Scientist: The target is a DUF5615 family PIN-like protein from Imperialibacter, with this sequence: MHCFLVDTQLPPLLSELLNERDFDSKHTATDFPNGQFLDDGSILNIAIEENRVVVTKDKDFKNNYLLRGAPPKVLFIQLGNSSNRELLNYFRKNLARIESLLDDGHYFITLGKDNIAAY

The starting binder is this nanobody, numbered sequentially along its chain: EVQLVESGGGTVQPGGSLRLSCEVSGTNFRLLETGWDRQAPGKQRELVATIDRYGFLEYADSVKGRFAISRDKDKNTVYLEMNNLKPEDTAVYYCDVLILDLRTREWVTSWGQGTQVTVSS

Structure prediction before any mutation:
Amino acid sequence: MHCFLVDTQLPPLLSELLNERDFDSKHTATDFPNGQFLDDGSILNIAIEENRVVVTKDKDFKNNYLLRGAPPKVLFIQLGNSSNRELLNYFRKNLARIESLLDDGHYFITLGKDNIAAY
Amino acid sequence: EVQLVESGGGTVQPGGSLRLSCEVSGTNFRLLETGWDRQAPGKQRELVATIDRYGFLEYADSVKGRFAISRDKDKNTVYLEMNNLKPEDTAVYYCDVLILDLRTREWVTSWGQGTQVTVSS
């Protein structure tokens, strides 16, 4: 069972989708007091303490992974200017593949329009 | 089943305002997100604004600061306040929804027949 922490810039419906698929997902803005104002360090600490994969499009989390590694693991979204519905549809289509990569022990996964890559 | 009824379209002069309404009704669904798309003649349908069940908003860049989406949870109605209207806002505006179908557990989109907005002098 993988647990997720969805970053404030992403829609809370993404966290709901993950929970509908029997994951344990929280969203920073909806599941924490003043969560929309949490800085990156606080989000990282929550992810480490609760053993959650950070779901984000913010390069700062990619840069943190490159400098310090996991924890936390990161799903890094590289879908460009996609709408929230396109993002949700992307996860609905690809969630089994994302889960497989996490099950295989990958710590950093990039989510692109035409490719999903693990490092 | 979900039904969508749009209203509030019409013709206004540049700089004018309109308020679009969409009443969402039916049974056996959970309303996840509501919003508005538009389609001008000869152009692709584009997102205008959405609001989800958590209050998370998305706007097209072309309408930011001029349009405001809101909802009335008690009436299951979504509104689009359109201010400082420009000729390029002329389009058919469609109310749309993303729902969870409670019988099938599928996420499904649906939209209305549209309401015309015309901005001309």

Colleague: All structures and outcomes here are computed predictions, not measurements.

Scientist: How does the binder fare with Y54W+L98Y?

Colleague: It ranks worse than the starting design, which stays the parent. In CDR2, Y54 lies against the target's helical P12, L13 and E16 and hydrogen bonds to E16. Tryptophan keeps target P12 and reaches T30, but loses L13 and E16. In CDR3, Y98 preserves leucine's contact with target R85, adding L88 and a hydrogen bond to N89. The losses at 54 may outweigh those gains, though neither substitution is tested alone.

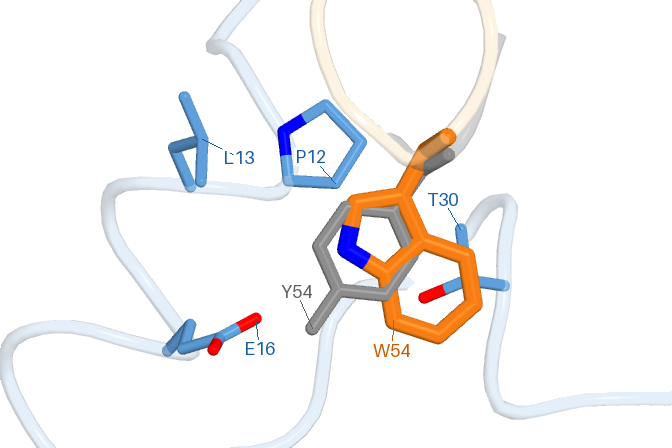
Y54W beside target P12, L13, E16 and T30, with the old side chain gray, the new one orange and target residues blue. Each close-up shows one of several predicted models, with close polar atoms joined by dashes; only those that persist from model to model count as bonds in the text.

Scientist: What about D52Y+F56I?

Colleague: That design ranks far worse. In the parent's CDR2, D52 rests against target L13, while F56 covers target L10, P11 and P12. The variant cannot be placed reliably, so its contacts are unknown. Aromatic rings stack well on prolines, so isoleucine may be a poorer partner, and tyrosine could crowd position 52.

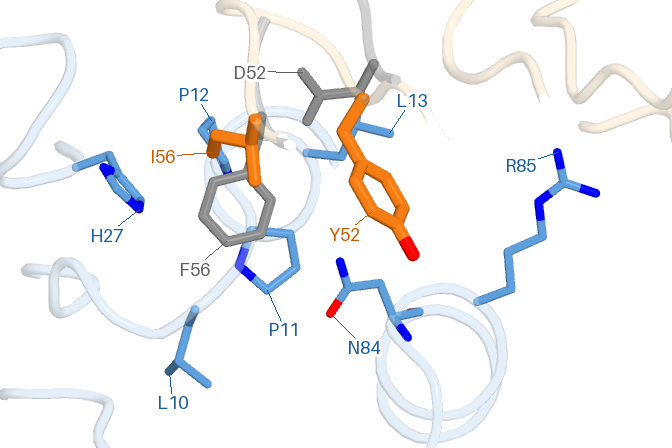
D52Y+F56I overlaid on the parent's pose, near target L10, P11, P12 and L13.

Scientist: And R53L+D96L?

Colleague: Far worse than the parent. R53 in CDR2 leans on target L13 and forms a salt bridge with E16, while D96 in CDR3 pairs with target R85. No dependable pose emerges, but leucine cannot supply either charge, so lost salt bridges are a plausible cause.

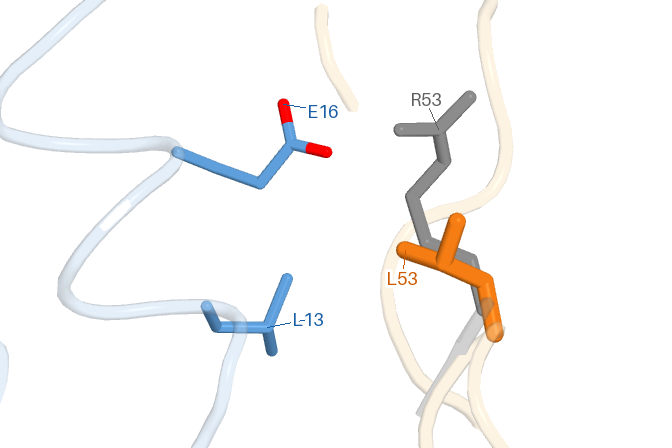
R53L with target L13 and E16.

Scientist: Where does Y54E+L100R land?

Colleague: It ranks far worse, with its position on the target uncertain. Glutamate removes the ring that meets target P12 and L13, and would put a negative charge near target E16. L100 in CDR3 only grazes target E20, an acid that arginine could in principle suit. I suspect Y54E more, but the pair doesn't separate them.

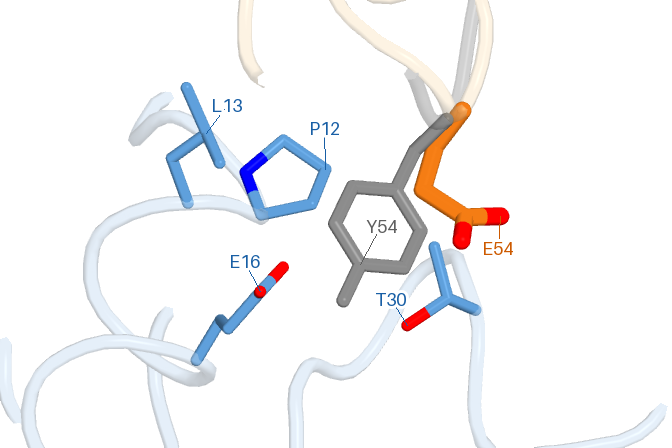
Y54E with target P12, L13, E16 and T30.

Scientist: What happens with F56N+R105G?

Colleague: The ranking is far worse, and there is no trustworthy complex to inspect. Small, polar asparagine probably cannot replace the F56 ring across target L10, P11 and P12. R105 in CDR3 has only marginal contact with target E20, though glycine would remove a nearby positive charge and might loosen the loop.

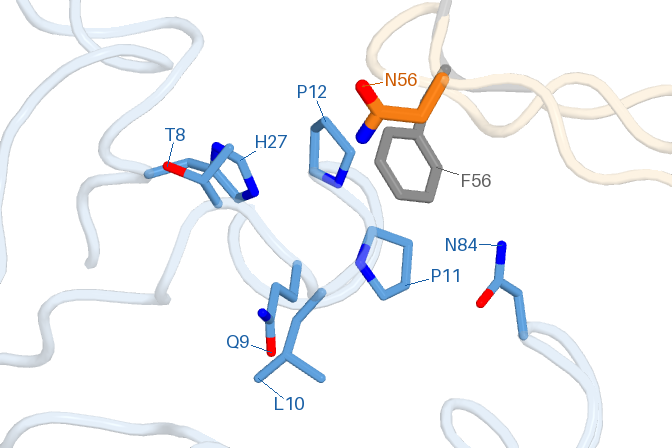
F56N overlaid on the parent's pose, near target L10, P11 and P12.

Scientist: How about G35W+Y54Q?

Colleague: This also ranks far worse, leaving the new contacts unresolved. G35 in CDR1 has no consistent contact with the target, but a bulky tryptophan there could disturb the nanobody's own packing. Glutamine at 54 can still hydrogen bond, yet lacks the broad ring that tyrosine lays against target P12 and L13. Either could contribute.

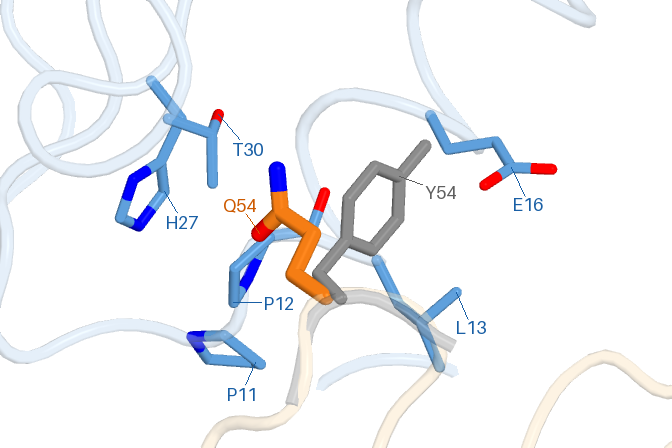
Y54Q overlaid on the parent's pose, near target P12, L13, E16 and T30.

Scientist: What does R30K+T34V do?

Colleague: It ranks better and becomes the parent. Both positions are in CDR1. R30 forms salt bridges with target E16 and E20, whereas lysine keeps the positive charge and pairs with E16 alone. T34 brushes target R85, and valine makes no lasting target contact. The contacts therefore don't explain the gain, and neither substitution can take the credit alone.

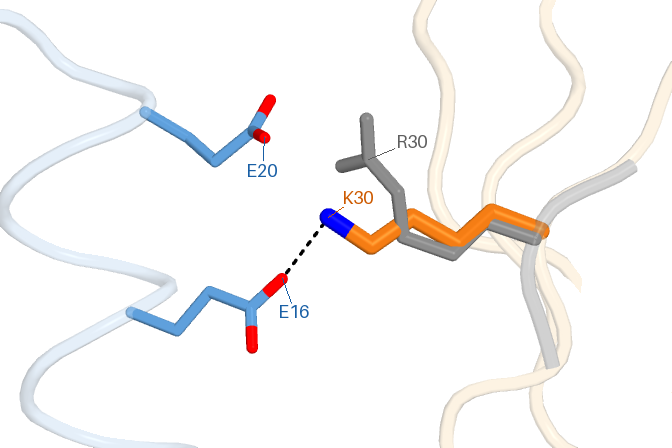
R30K with target E16 and E20.

Scientist: On that parent, how does E33K+L98E do?

Colleague: Far worse. In the parent, E33 in CDR1 forms a salt bridge with target R85, and L98 rests against the same arginine. The variant has no reliable placement. Lysine might repel target R85, while glutamate at 98, despite its complementary charge, may be a poor replacement for nonpolar packing.

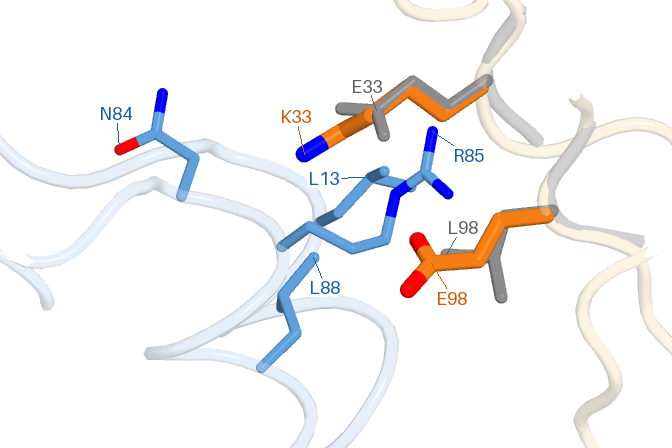
E33K+L98E overlaid on the parent's pose, near target L13, N84, R85 and L88.

Scientist: And R53W+L98I?

Colleague: That ranks far worse too, with no clear arrangement on the target. Tryptophan cannot reproduce the salt bridge from R53 to target E16. Isoleucine stays hydrophobic but branches closer to the backbone than leucine, which could alter the fit against target R85.

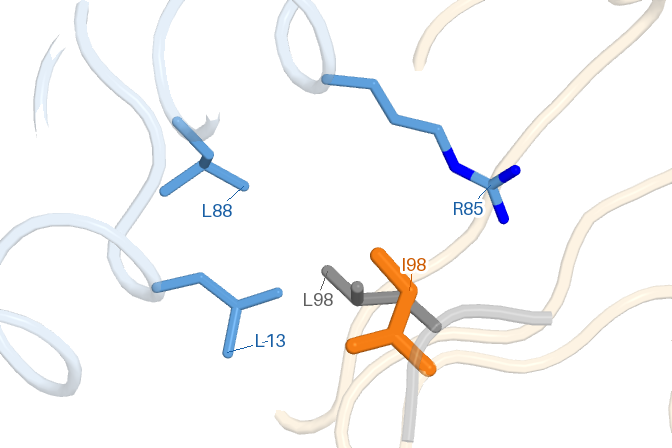
L98I with target L13, R85 and L88.

Scientist: What comes of R53Y+D96E?

Colleague: A far worse ranking, and contacts too uncertain to read. Tyrosine, like leucine and tryptophan at 53, removes the positive charge facing target E16. Glutamate at 96 keeps the charge that pairs with target R85, but its extra length may spoil the geometry. The pattern suggests that R53 matters, although each replacement comes with another substitution.

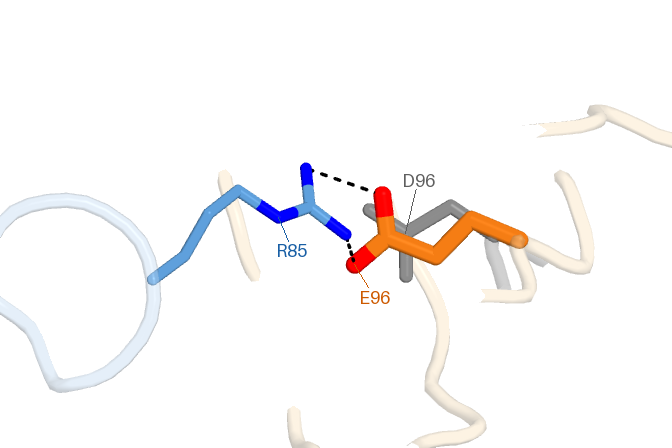
D96E with target R85.

Scientist: How does L32V+D52M compare?

Colleague: It ranks far worse than the parent, where L32 in CDR1 and D52 in CDR2 both sit against target L13. Without a credible pose, I can only infer that valine may fall short of that leucine, or that the longer, uncharged methionine fits poorly in aspartate's place.

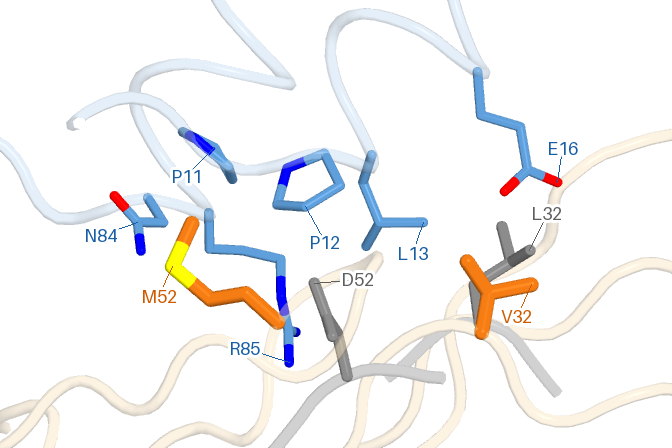
L32V+D52M overlaid on the parent's pose, near target P11, P12, L13 and E16.

Scientist: And L32F+L100S?

Colleague: Again far worse, with no settled placement. Serine would probably give up the faint contact between L100 and target E20, while phenylalanine adds bulk beside target L13. Both smaller and larger residues at 32 appear in far worse designs, which suggests a close fit for leucine without proving it.

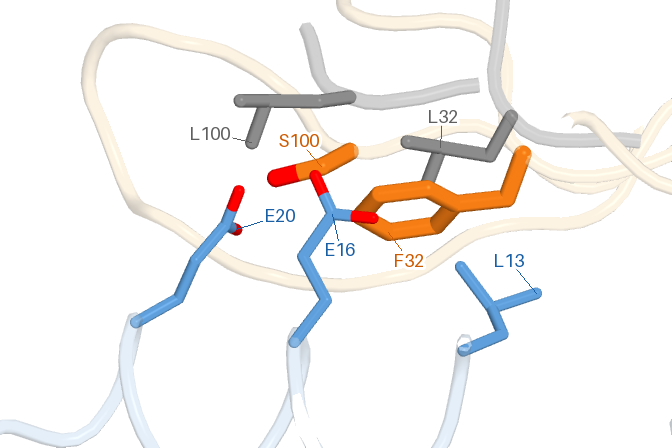
L32F+L100S with target L13, E16 and E20.

Scientist: What about E33A+L100R?

Colleague: This design ranks better, and both substitutions carry forward. Where L100 only skims target E20, arginine lies along it and forms a salt bridge. Alanine at 33 gives up the salt bridge to target R85, making just light contact with that residue and L13. The new charge pair plausibly drives the gain, though alanine may help too. Since L100R also appears in the far worse Y54E+L100R, suspicion there falls further on Y54E, although the parents differ.

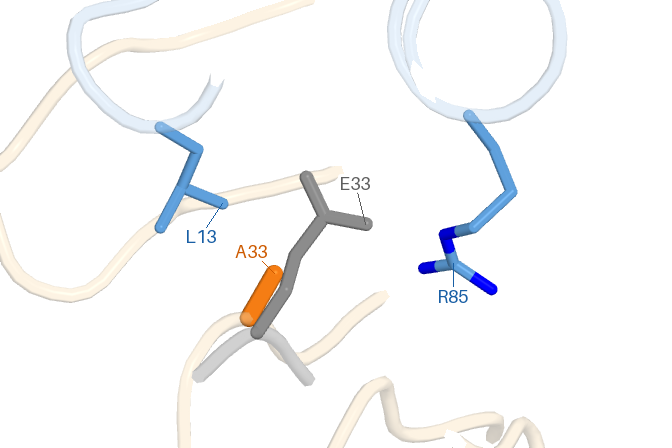
E33A with target L13 and R85.

Scientist: From there, what does K30Y+F56W give?

Colleague: It ranks far worse. The salt bridge from K30 to target E16 shrinks to a glancing contact with tyrosine. W56 still covers target L10, P11 and P12, as phenylalanine does. That points toward the lost charge at 30, but a cost from the larger ring at 56 remains possible.

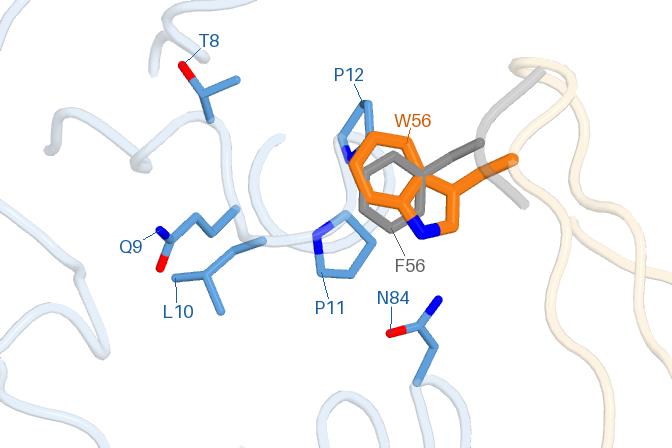
F56W with target L10, P11, P12 and N84.

Scientist: How does E58T+T109W fare?

Colleague: Far worse, and its pose is uncertain. E58 in CDR2 sits against target S83 and N84, where a loop enters a helix, and hydrogen bonds to the backbone and side chain of N84. Threonine is probably too short to do the same. T109 in CDR3 only just reaches target R85, and tryptophan might crowd that spot.

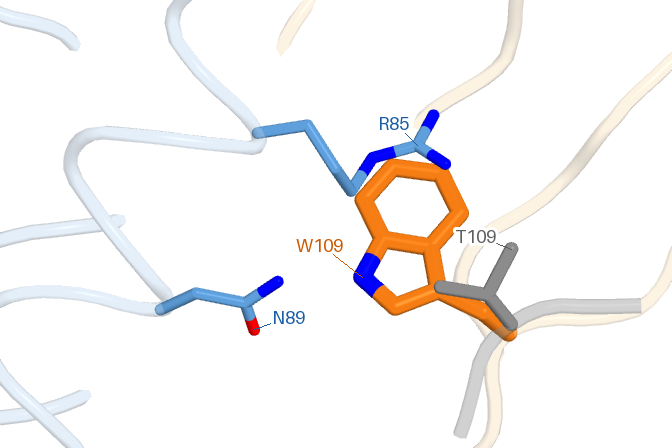
T109W overlaid on the parent's pose, near target R85 and N89.

Scientist: What is the result for D52V+T109E?

Colleague: It ranks far worse, with no dependable view of the new contacts. Glutamate at 109 could in principle attract target R85, but no benefit shows in this pair. Valine, like tyrosine and methionine, replaces the small acid beside target L13. Perhaps D52 helps shape CDR2, since its contact with a leucine alone wouldn't explain a preference for aspartate.

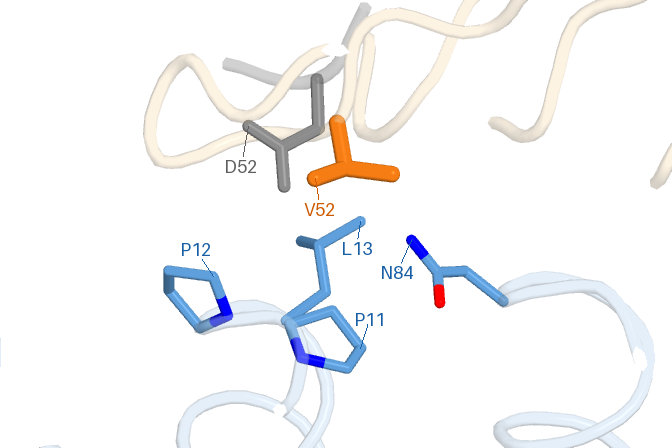
D52V overlaid on the parent's pose, near target P11, P12, L13 and N84.

Scientist: And F56S+W107R?

Colleague: That design ranks far worse. In the parent, W107 in CDR3 spreads over target L13, L17, E20, L88 and R92, with a hydrogen bond to E20 and another from its own backbone to R92. The variant's placement is unresolved, but arginine seems ill suited to those leucines and to the like charge of target R92. Serine at 56 also removes the ring that covers the target's prolines.

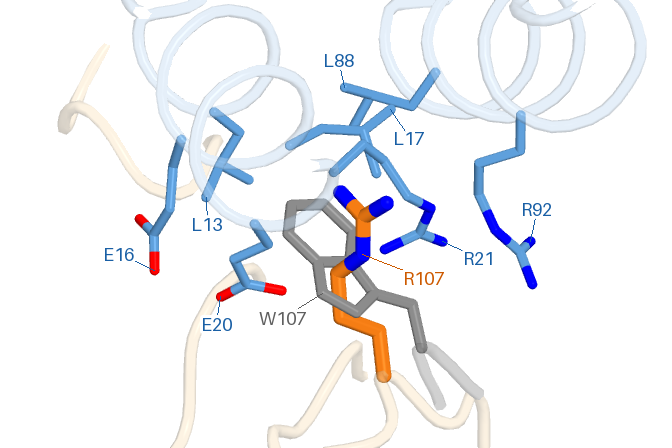
W107R overlaid on the parent's pose, near target L13, L17, E20, L88 and R92.

Scientist: Which design is best overall?

Colleague: The one carrying R30K+E33A+T34V+L100R. It ranks far better than the start, and its interface is predicted with moderate confidence. Its sequence is: EVQLVESGGGTVQPGGSLRLSCEVSGTNFKLLAVGWDRQAPGKQRELVATIDRYGFLEYADSVKGRFAISRDKDKNTVYLEMNNLKPEDTAVYYCDVLIRDLRTREWVTSWGQGTQVTVSS

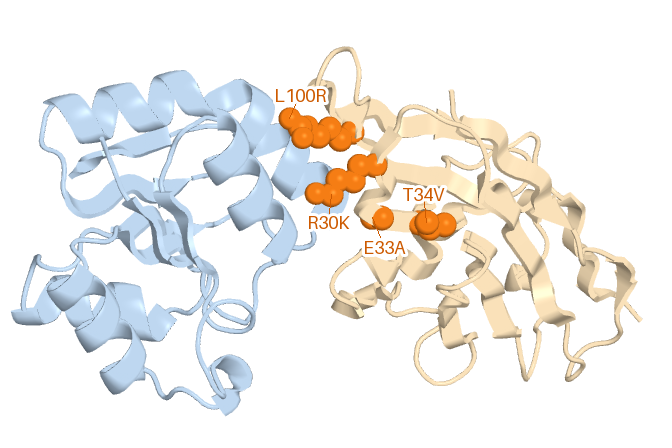
The whole final complex, with the target pale blue, the binder pale orange and side chains that differ from the start as orange spheres.

Scientist: So what does this target want from a binder?

Colleague: The predictions favor positive side chains facing its acidic helix, with binder K30 and R53 at target E16 and binder R100 at target E20. They also favor aromatic rings on its nonpolar surfaces. F56 covers target L10, P11 and P12, Y54 meets target P12, L13 and T30 while hydrogen bonding to E16, and W107 spans target L13, L17 and L88. Binder L32 and D52 complete the fit around target L13. Acids suit the neighbouring patch, where E58 hydrogen bonds to target N84 and D96 pairs with target R85, though alanine can replace the acid at binder position 33.

The predictions argue against removing the positive charges near target E16, trading those rings for nonaromatic residues, reshaping the side chains around target L13, or replacing binder E58 or D96. Because every substitution comes paired with another, these preferences for individual positions remain inferences.